A proline, its ring set in a loop near a helical phenylalanine, marks the site considered here on PilT, a bacterial twitching motility protein. The binder is a helical minibinder of 79 residues. All structures and outcomes below are computed predictions, not measurements, and real binding may differ.

Target sequence: MRLLLDTSTFLWWITDSDRLSKKGRDLLAGGRHDVWFSAVSSWEIVIKAALGRVTLPRDSEHFIAEQISINAFQVLPIHLKHTLKVASLPSLHRDPFDRLLIAQALSEDFTILSGDSQVAAYPVPVVW

Starting binder: GLRAEKKRLEKEFKKKEKAYNAKVKKLKKARKAAAEKGDEKAALKAYLEAKDKVKKPYAKIRDAYNRSIDRIDRLLAAQ

Backbone model:
Amino acid sequence: MRLLLDTSTFLWWITDSDRLSKKGRDLLAGGRHDVWFSAVSSWEIVIKAALGRVTLPRDSEHFIAEQISINAFQVLPIHLKHTLKVASLPSLHRDPFDRLLIAQALSEDFTILSGDSQVAAYPVPVVW
Amino acid sequence: GLRAEKKRLEKEFKKKEKAYNAKVKKLKKARKAAAEKGDEKAALKAYLEAKDKVKKPYAKIRDAYNRSIDRIDRLLAAQ
């Protein structure tokens, strides 16, 4: 299965948060799925860390790169077609990070690993 | 045979997984104790740093195990 992490799922995984579902934890723990981390999420994390809303053990650049390597995640860059695909999304909520992530998943045929009911409301495969 | 080898690798990996989980459990306990004494953000930061040091070698072991299991499964499917 080709999994695209949302930002919260990534953070909950690396902190061993109980907020990550059992199914989500099992999917990530085995190392057997094709798991992708989006540049959208790194952008969101950098913003939140600068605002003091996320605690990182070191600067965002090194920490994110290290976690991608440790977990063997593939990196999904932002392409022009992803940003343009956002225009086709129904207006279900206003989070620009979520909407771009959803557009990426639709464009590249990913299943999003997310517990957010607002993400699940879109016409995109979601597991939790 | 191949099925016996697979079972042996699974048993060996389960021991390494159990050891890793025990190390993480100890770190979670230390994090909780540190958070009770003071700054919860500092306790989380220390936990993440310590966990990454134990997770790096474990991830290499897990990835090698997964490669070995994948190879055996391909060979079994070719029978």

Each mutant is compared with the current lead, which is at first the starting binder. Swaps are always in the binder, and target residues are marked as PilT's.

## Mutant 1

What does L44→S, in the binder's second helix, do?

Result: The mutant ranks worse and is set aside. L44 only grazes PilT's T15, yet with serine the binder cannot be placed reliably. So light a contact hardly explains this, though serine may also support the helix less well.

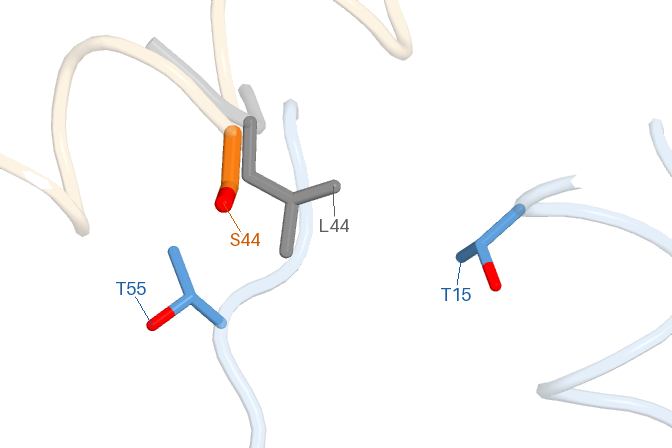
L44→S beside PilT's T15 and T55, with the old side chain gray, the new one orange and target residues blue. Each close-up shows one of several predicted models, with close polar atoms joined by dashes; a bond that most other predictions lack is treated as absent in the text.

## Mutant 2

One turn along the helix, how does L48→R fare?

Result: Predicted binding is weaker, so leucine stays. L48 rests against PilT's loop proline, P57, whereas the arginine mutant has no dependable modelled position. A long, charged side chain probably suits the nonpolar ring poorly.

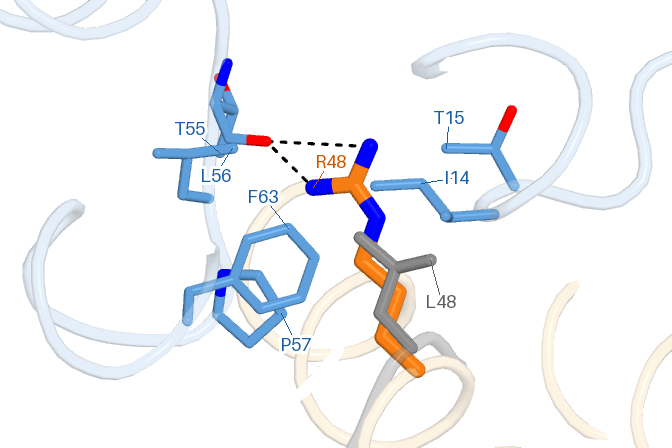
L48→R with PilT's T15, P57 and F63.

## Mutant 3

What follows from the second-helix pair Y47→S/K51→Y?

Result: The pair is computed to be unfavorable and is dropped. Both original residues engage PilT's loop residue D16, Y47 by a hydrogen bond and K51 by packing and a salt bridge. The mutant's placement is uncertain. Serine's short reach or the lost positive charge could be responsible, but their effects cannot be separated.

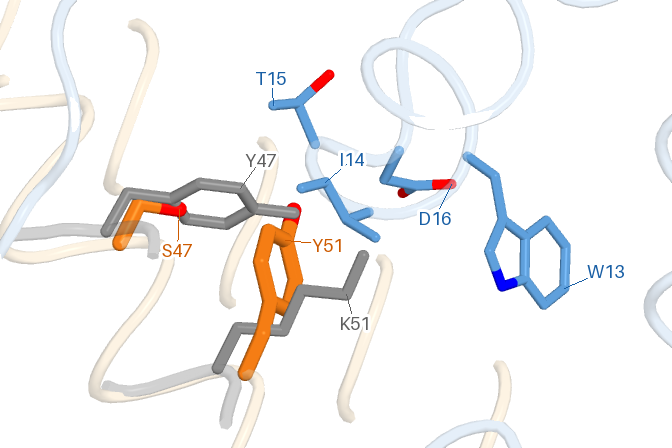
Y47→S/K51→Y near PilT's W13, I14, T15 and D16.

## Mutant 4

How does K45→V, also in the second helix, compare?

Result: It ranks better and becomes the current lead. Both side chains lie against PilT's P57, but compact, nonpolar valine is plausibly the better match for a proline ring. Elsewhere, the binder's R62 gains a hydrogen bond to the backbone of PilT's I70, while the binder's D52 stops packing against that residue.

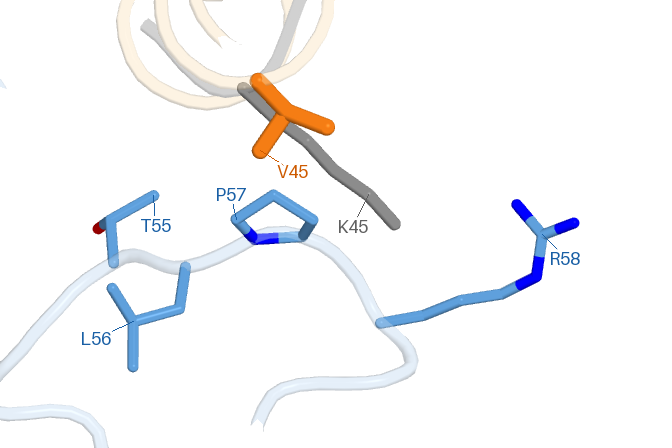
K45→V beside PilT's T55, L56, P57 and R58.

## Mutant 5

What happens when L48→A/D73→G shortens two second-helix side chains?

Result: The mutant ranks far worse, and neither swap is kept. In the current lead, L48 nestles among PilT's T15, P57 and F63, while D73 has no lasting target contact. No convincing complex emerges for the mutant. Lost leucine packing is a likely cause, although glycine could also loosen the helix.

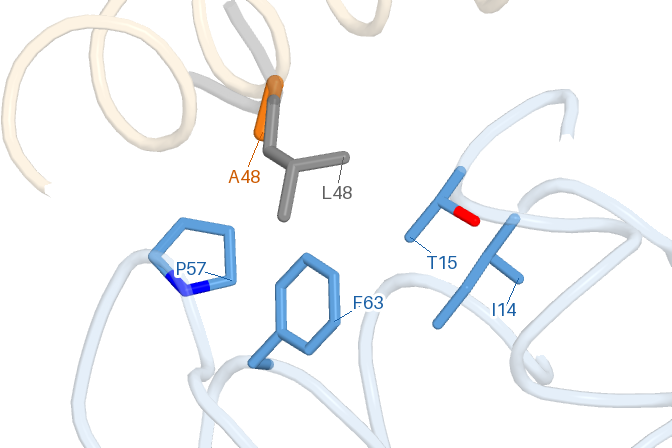
L48→A among PilT's I14, T15, P57 and F63.

## Mutant 6

In the binder's first helix, what is the effect of R31→G?

Result: This swap is expected to hurt and is discarded. Arginine hydrogen-bonds to the backbone of PilT's T15, and glycine offers no stable replacement. The binder's K28 and N66 gain bonds to the target backbone, but K28, L44 and L48 lose packing against PilT's D16, T55 and F63, respectively. R31 may therefore help seat the surrounding interface.

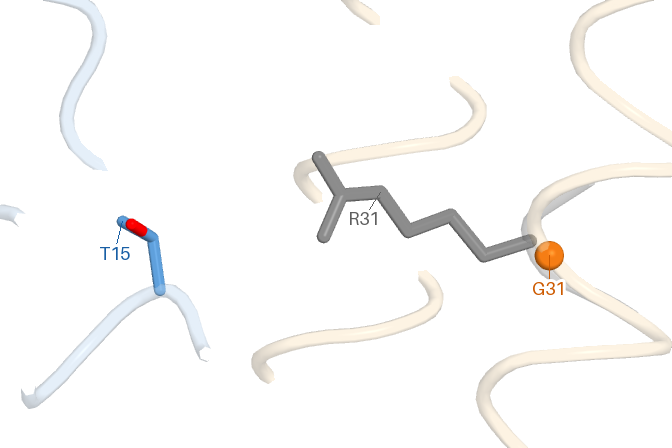
R31→G next to PilT's T15.

## Mutant 7

Where does the second-helix pair D52→Y/K56→N rank?

Result: It ranks worse, leaving the current lead in place. D52 hydrogen-bonds to PilT's Q67 but sits near the like-charged E66 on the same target helix. K56 forms a salt bridge with that glutamate and lies against it and PilT's I70. The mutant cannot be positioned with confidence, so tyrosine's bulk and the lost lysine both remain possible causes.

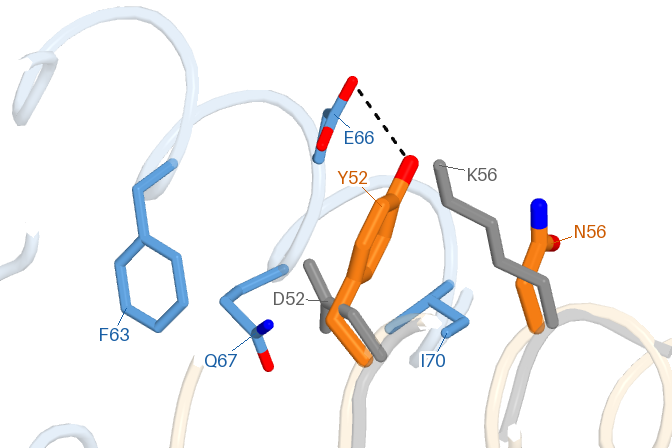
D52→Y/K56→N facing PilT's F63, E66, Q67 and I70.

## Mutant 8

What comes of K41→L/D70→L, far apart along the second helix?

Result: Predicted binding is much weaker, and the pair is rejected. K41 leans on PilT's loop residue T55, while D70 has no consistent partner on the target in the current lead. The mutant's binding geometry is unresolved. Leucine may be ill suited to exposed positions, but the contacts do not account for so large a drop.

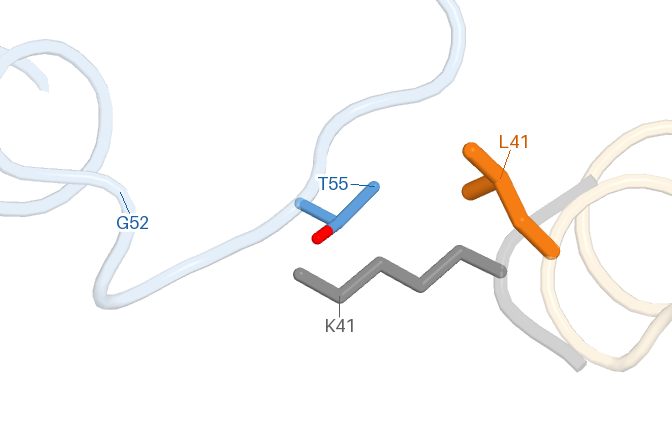
K41→L near PilT's G52 and T55.

## Mutant 9

Does K56→H, on its own, change the ranking?

Result: The ranking is about the same, and K56 is retained. Histidine keeps the packing against PilT's I70 but gives up both the packing and the salt bridge with PilT's E66. That charge pair appears to contribute little.

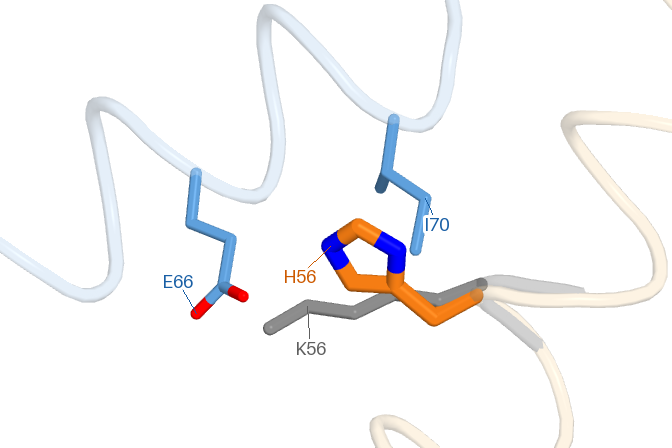
K56→H with PilT's E66 and I70.

## Mutant 10

How does the binder respond to Y47→F/D70→G?

Result: The pair is computed to be favorable, and both swaps enter the current lead. Tyrosine's hydrogen bond to PilT's D16 gives way to phenylalanine packing against PilT's T15 and D16. Binder position 70 makes no persistent contact before or after. The binder's K28 gains a hydrogen bond to the backbone of PilT's D16 and a salt bridge with PilT's D18, and K51 bonds to the backbone of PilT's I14. The ring may settle better without its hydroxyl, but neither swap is tested alone.

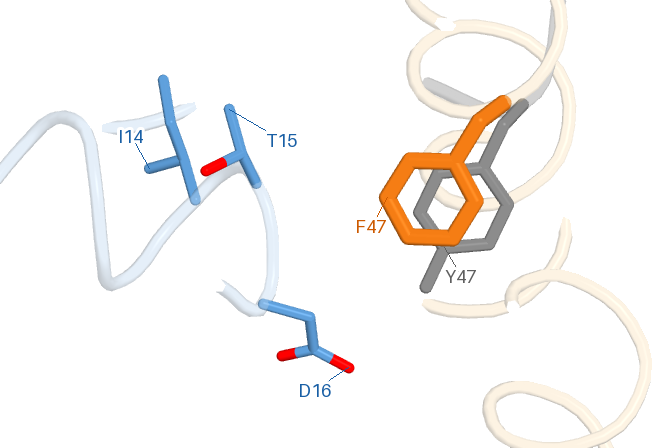
Y47→F beside PilT's I14, T15 and D16.

## Mutant 11

Late in the second helix, what does N66→W do?

Result: The swap ranks worse and is not adopted. Asparagine just brushes PilT's G30, G31 and R32, whereas tryptophan packs against PilT's G30 and R32. Added contact is thus no guarantee of improvement, and these contacts leave the decline unexplained.

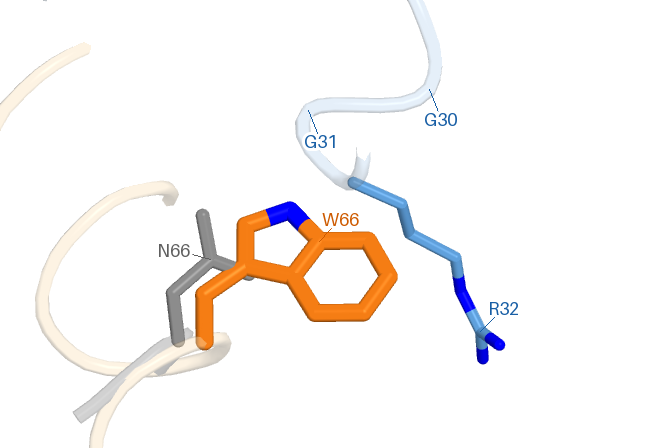
N66→W alongside PilT's G30, G31 and R32.

## Mutant 12

What is expected from K41→N?

Result: Predicted binding is essentially unchanged, so lysine stays. Asparagine preserves the packing against PilT's T55 and adds a hydrogen bond to it, while the binder's A59 loses its contact with PilT's I70. A neutral polar residue seems to serve as well as a charged one beside this threonine.

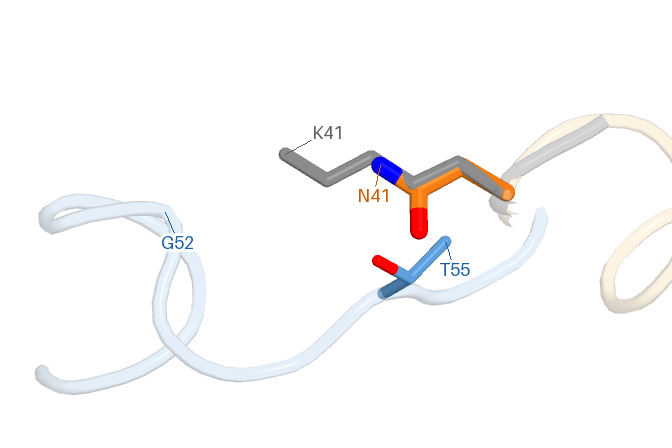
K41→N with PilT's G52 and T55.

## Mutant 13

Midway along the second helix, how does K55→T fare?

Result: It ranks roughly level with the current lead, which stands. Lysine lies against PilT's I70 and hydrogen-bonds to PilT's N71, while threonine scarcely reaches the isoleucine. Around PilT's D16, packing by the binder's V24 replaces that by F47, and the salt bridge passes from K51 to K28. L44 also loses its packing with PilT's T15. These gains and losses may offset each other.

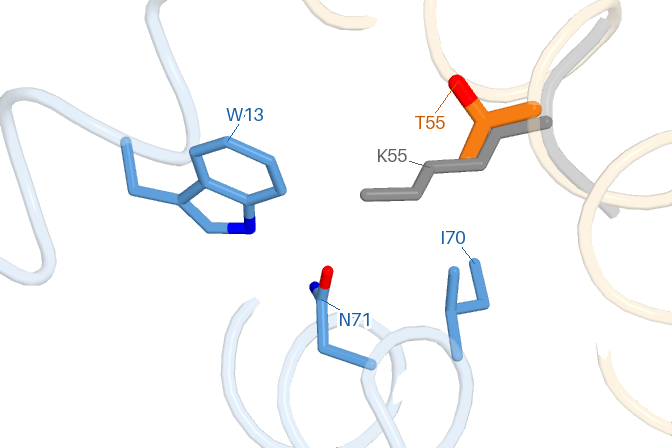
K55→T near PilT's W13, I70 and N71.

## Mutant 14

What is the outcome of F47→D/E49→R in the second helix?

Result: The pair is expected to hurt badly and is left behind. F47 covers PilT's T15 and D16, and E49 touches PilT's P57. The mutant yields no trustworthy arrangement. Aspartate removes the ring and could repel PilT's D16, although the arginine may share the blame.

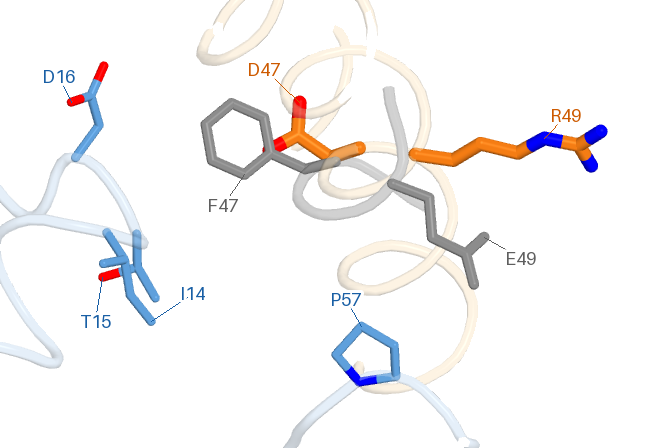
F47→D/E49→R laid onto the earlier design's pose, with PilT's T15, D16 and P57.

## Mutant 15

How does V45→W compare with the current lead?

Result: It ranks far worse, so valine remains. Valine contacts only PilT's P57, whereas tryptophan spreads across PilT's T55, L56 and P57 and hydrogen-bonds to that leucine's backbone. The extra contacts do not explain the fall. Since valine also outranks lysine, a compact side chain probably fits this loop best.

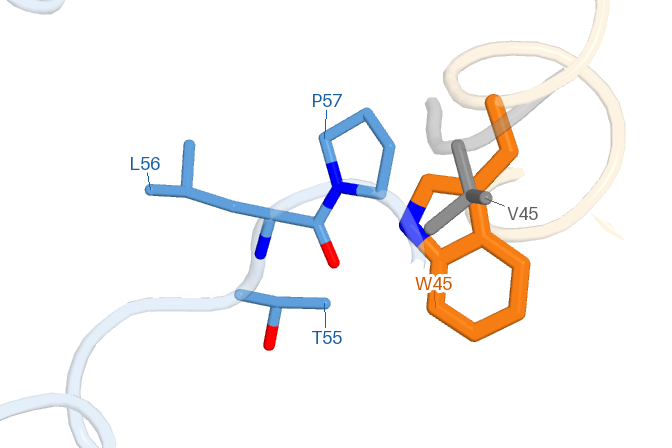
V45→W against PilT's T55, L56 and P57.

## Mutant 16

What does D52→A do to predicted binding?

Result: Predicted binding is stronger, and this mutant becomes the current lead. Alanine gives up aspartate's hydrogen bond to PilT's Q67 and only skims PilT's E66, Q67 and I70. It also removes a negative charge beside that glutamate, a relief that probably outweighs the lost bond. Elsewhere, the binder's R62 gains packing against PilT's G30 and G31, and K28 loses its salt bridge with PilT's D18.

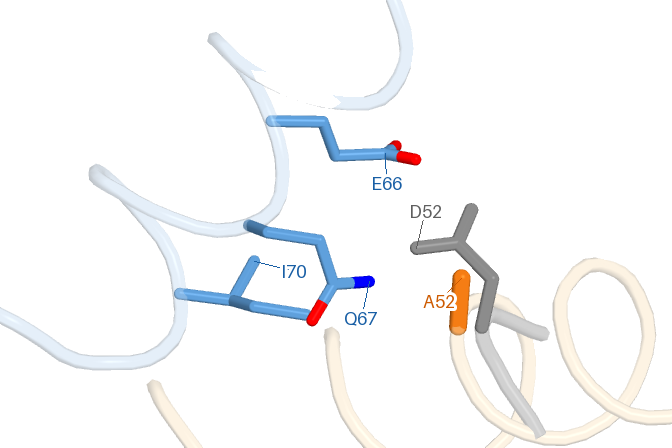
D52→A facing PilT's E66, Q67 and I70.

## Mutant 17

Further along the second helix, what follows from R62→Y?

Result: The swap is computed to be highly unfavorable and is not kept. Arginine lies across PilT's G30 and G31 while hydrogen-bonding to the backbone of PilT's I70. Tyrosine instead bonds to the backbone of PilT's A29, G30 and G31, packing against the last. The binder's R31 and L44 lose their hydrogen bond and packing, respectively, with PilT's T15, and F47 loses its packing with PilT's D16. Accommodating tyrosine may shift the binder away from that patch.

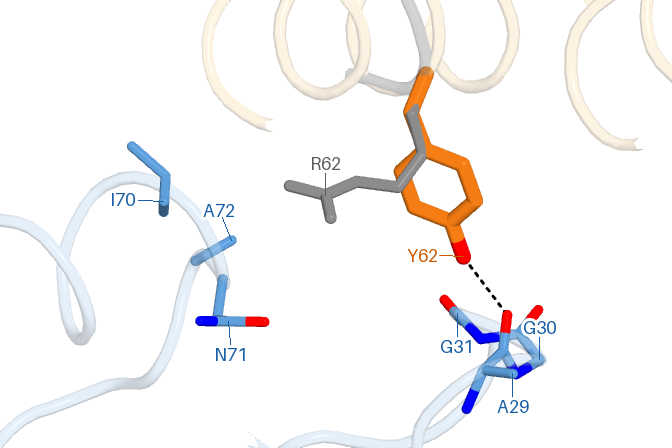
R62→Y with PilT's A29, G30, G31 and I70.

## Mutant 18

Does A52→V alter the ranking?

Result: There is little difference, and alanine is retained. Valine packs against PilT's F63 and E66, where alanine makes only glancing contact with that helix. This suggests that shedding the negative charge at binder position 52 matters more than filling the space.

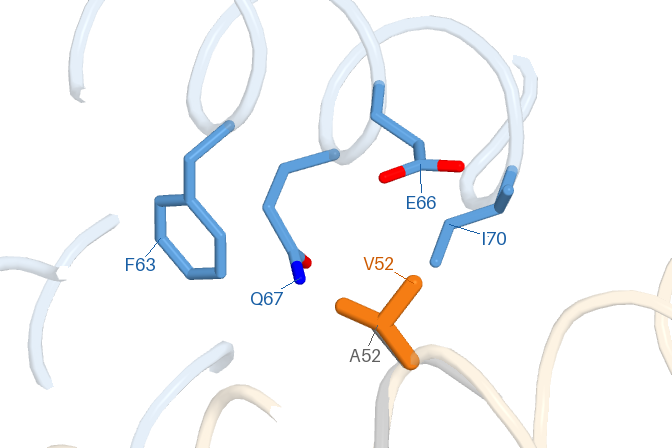
A52→V beside PilT's F63, E66, Q67 and I70.

## The best design and what PilT wants

Mutant 16 is the overall best. It carries K45→V/Y47→F/D52→A/D70→G, ranks far better than the starting binder and has a confidently predicted interface.

Final binder: GLRAEKKRLEKEFKKKEKAYNAKVKKLKKARKAAAEKGDEKAALVAFLEAKAKVKKPYAKIRDAYNRSIGRIDRLLAAQ

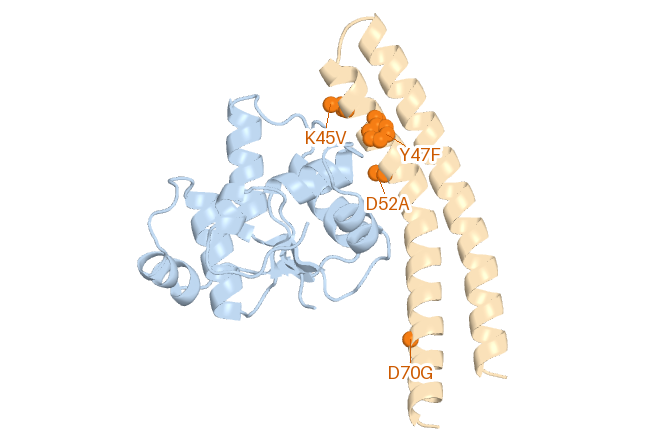
The whole final complex, with PilT pale blue, the binder pale orange and side chains that differ from the start as orange spheres.

The predictions favor a nonpolar center on the binder's second helix: leucine at 44 against PilT's T15 and T55, compact valine at 45 against PilT's P57, and leucine at 48 among PilT's T15, P57 and F63. Phenylalanine at 47 extends this face over PilT's T15 and D16, though its benefit is seen only together with D70→G. Position 52, near PilT's E66, does best with a small, uncharged residue such as alanine or valine.

Around that center, the predictions favor arginines at binder positions 31 and 62, reaching the backbone of PilT's T15 and I70. The binder's K51 supplies a positive partner for PilT's D16, and N66 bonds to the backbone of PilT's G30. Positions 41, 55 and 56 are more forgiving, accepting asparagine, threonine and histidine, respectively.

The predictions disfavor aspartate at binder position 52, arginine at 48, serine at 44 and glycine at 31. They also argue against large aromatic residues at 45, 62 and 66, where the mutants gain contacts yet rank worse.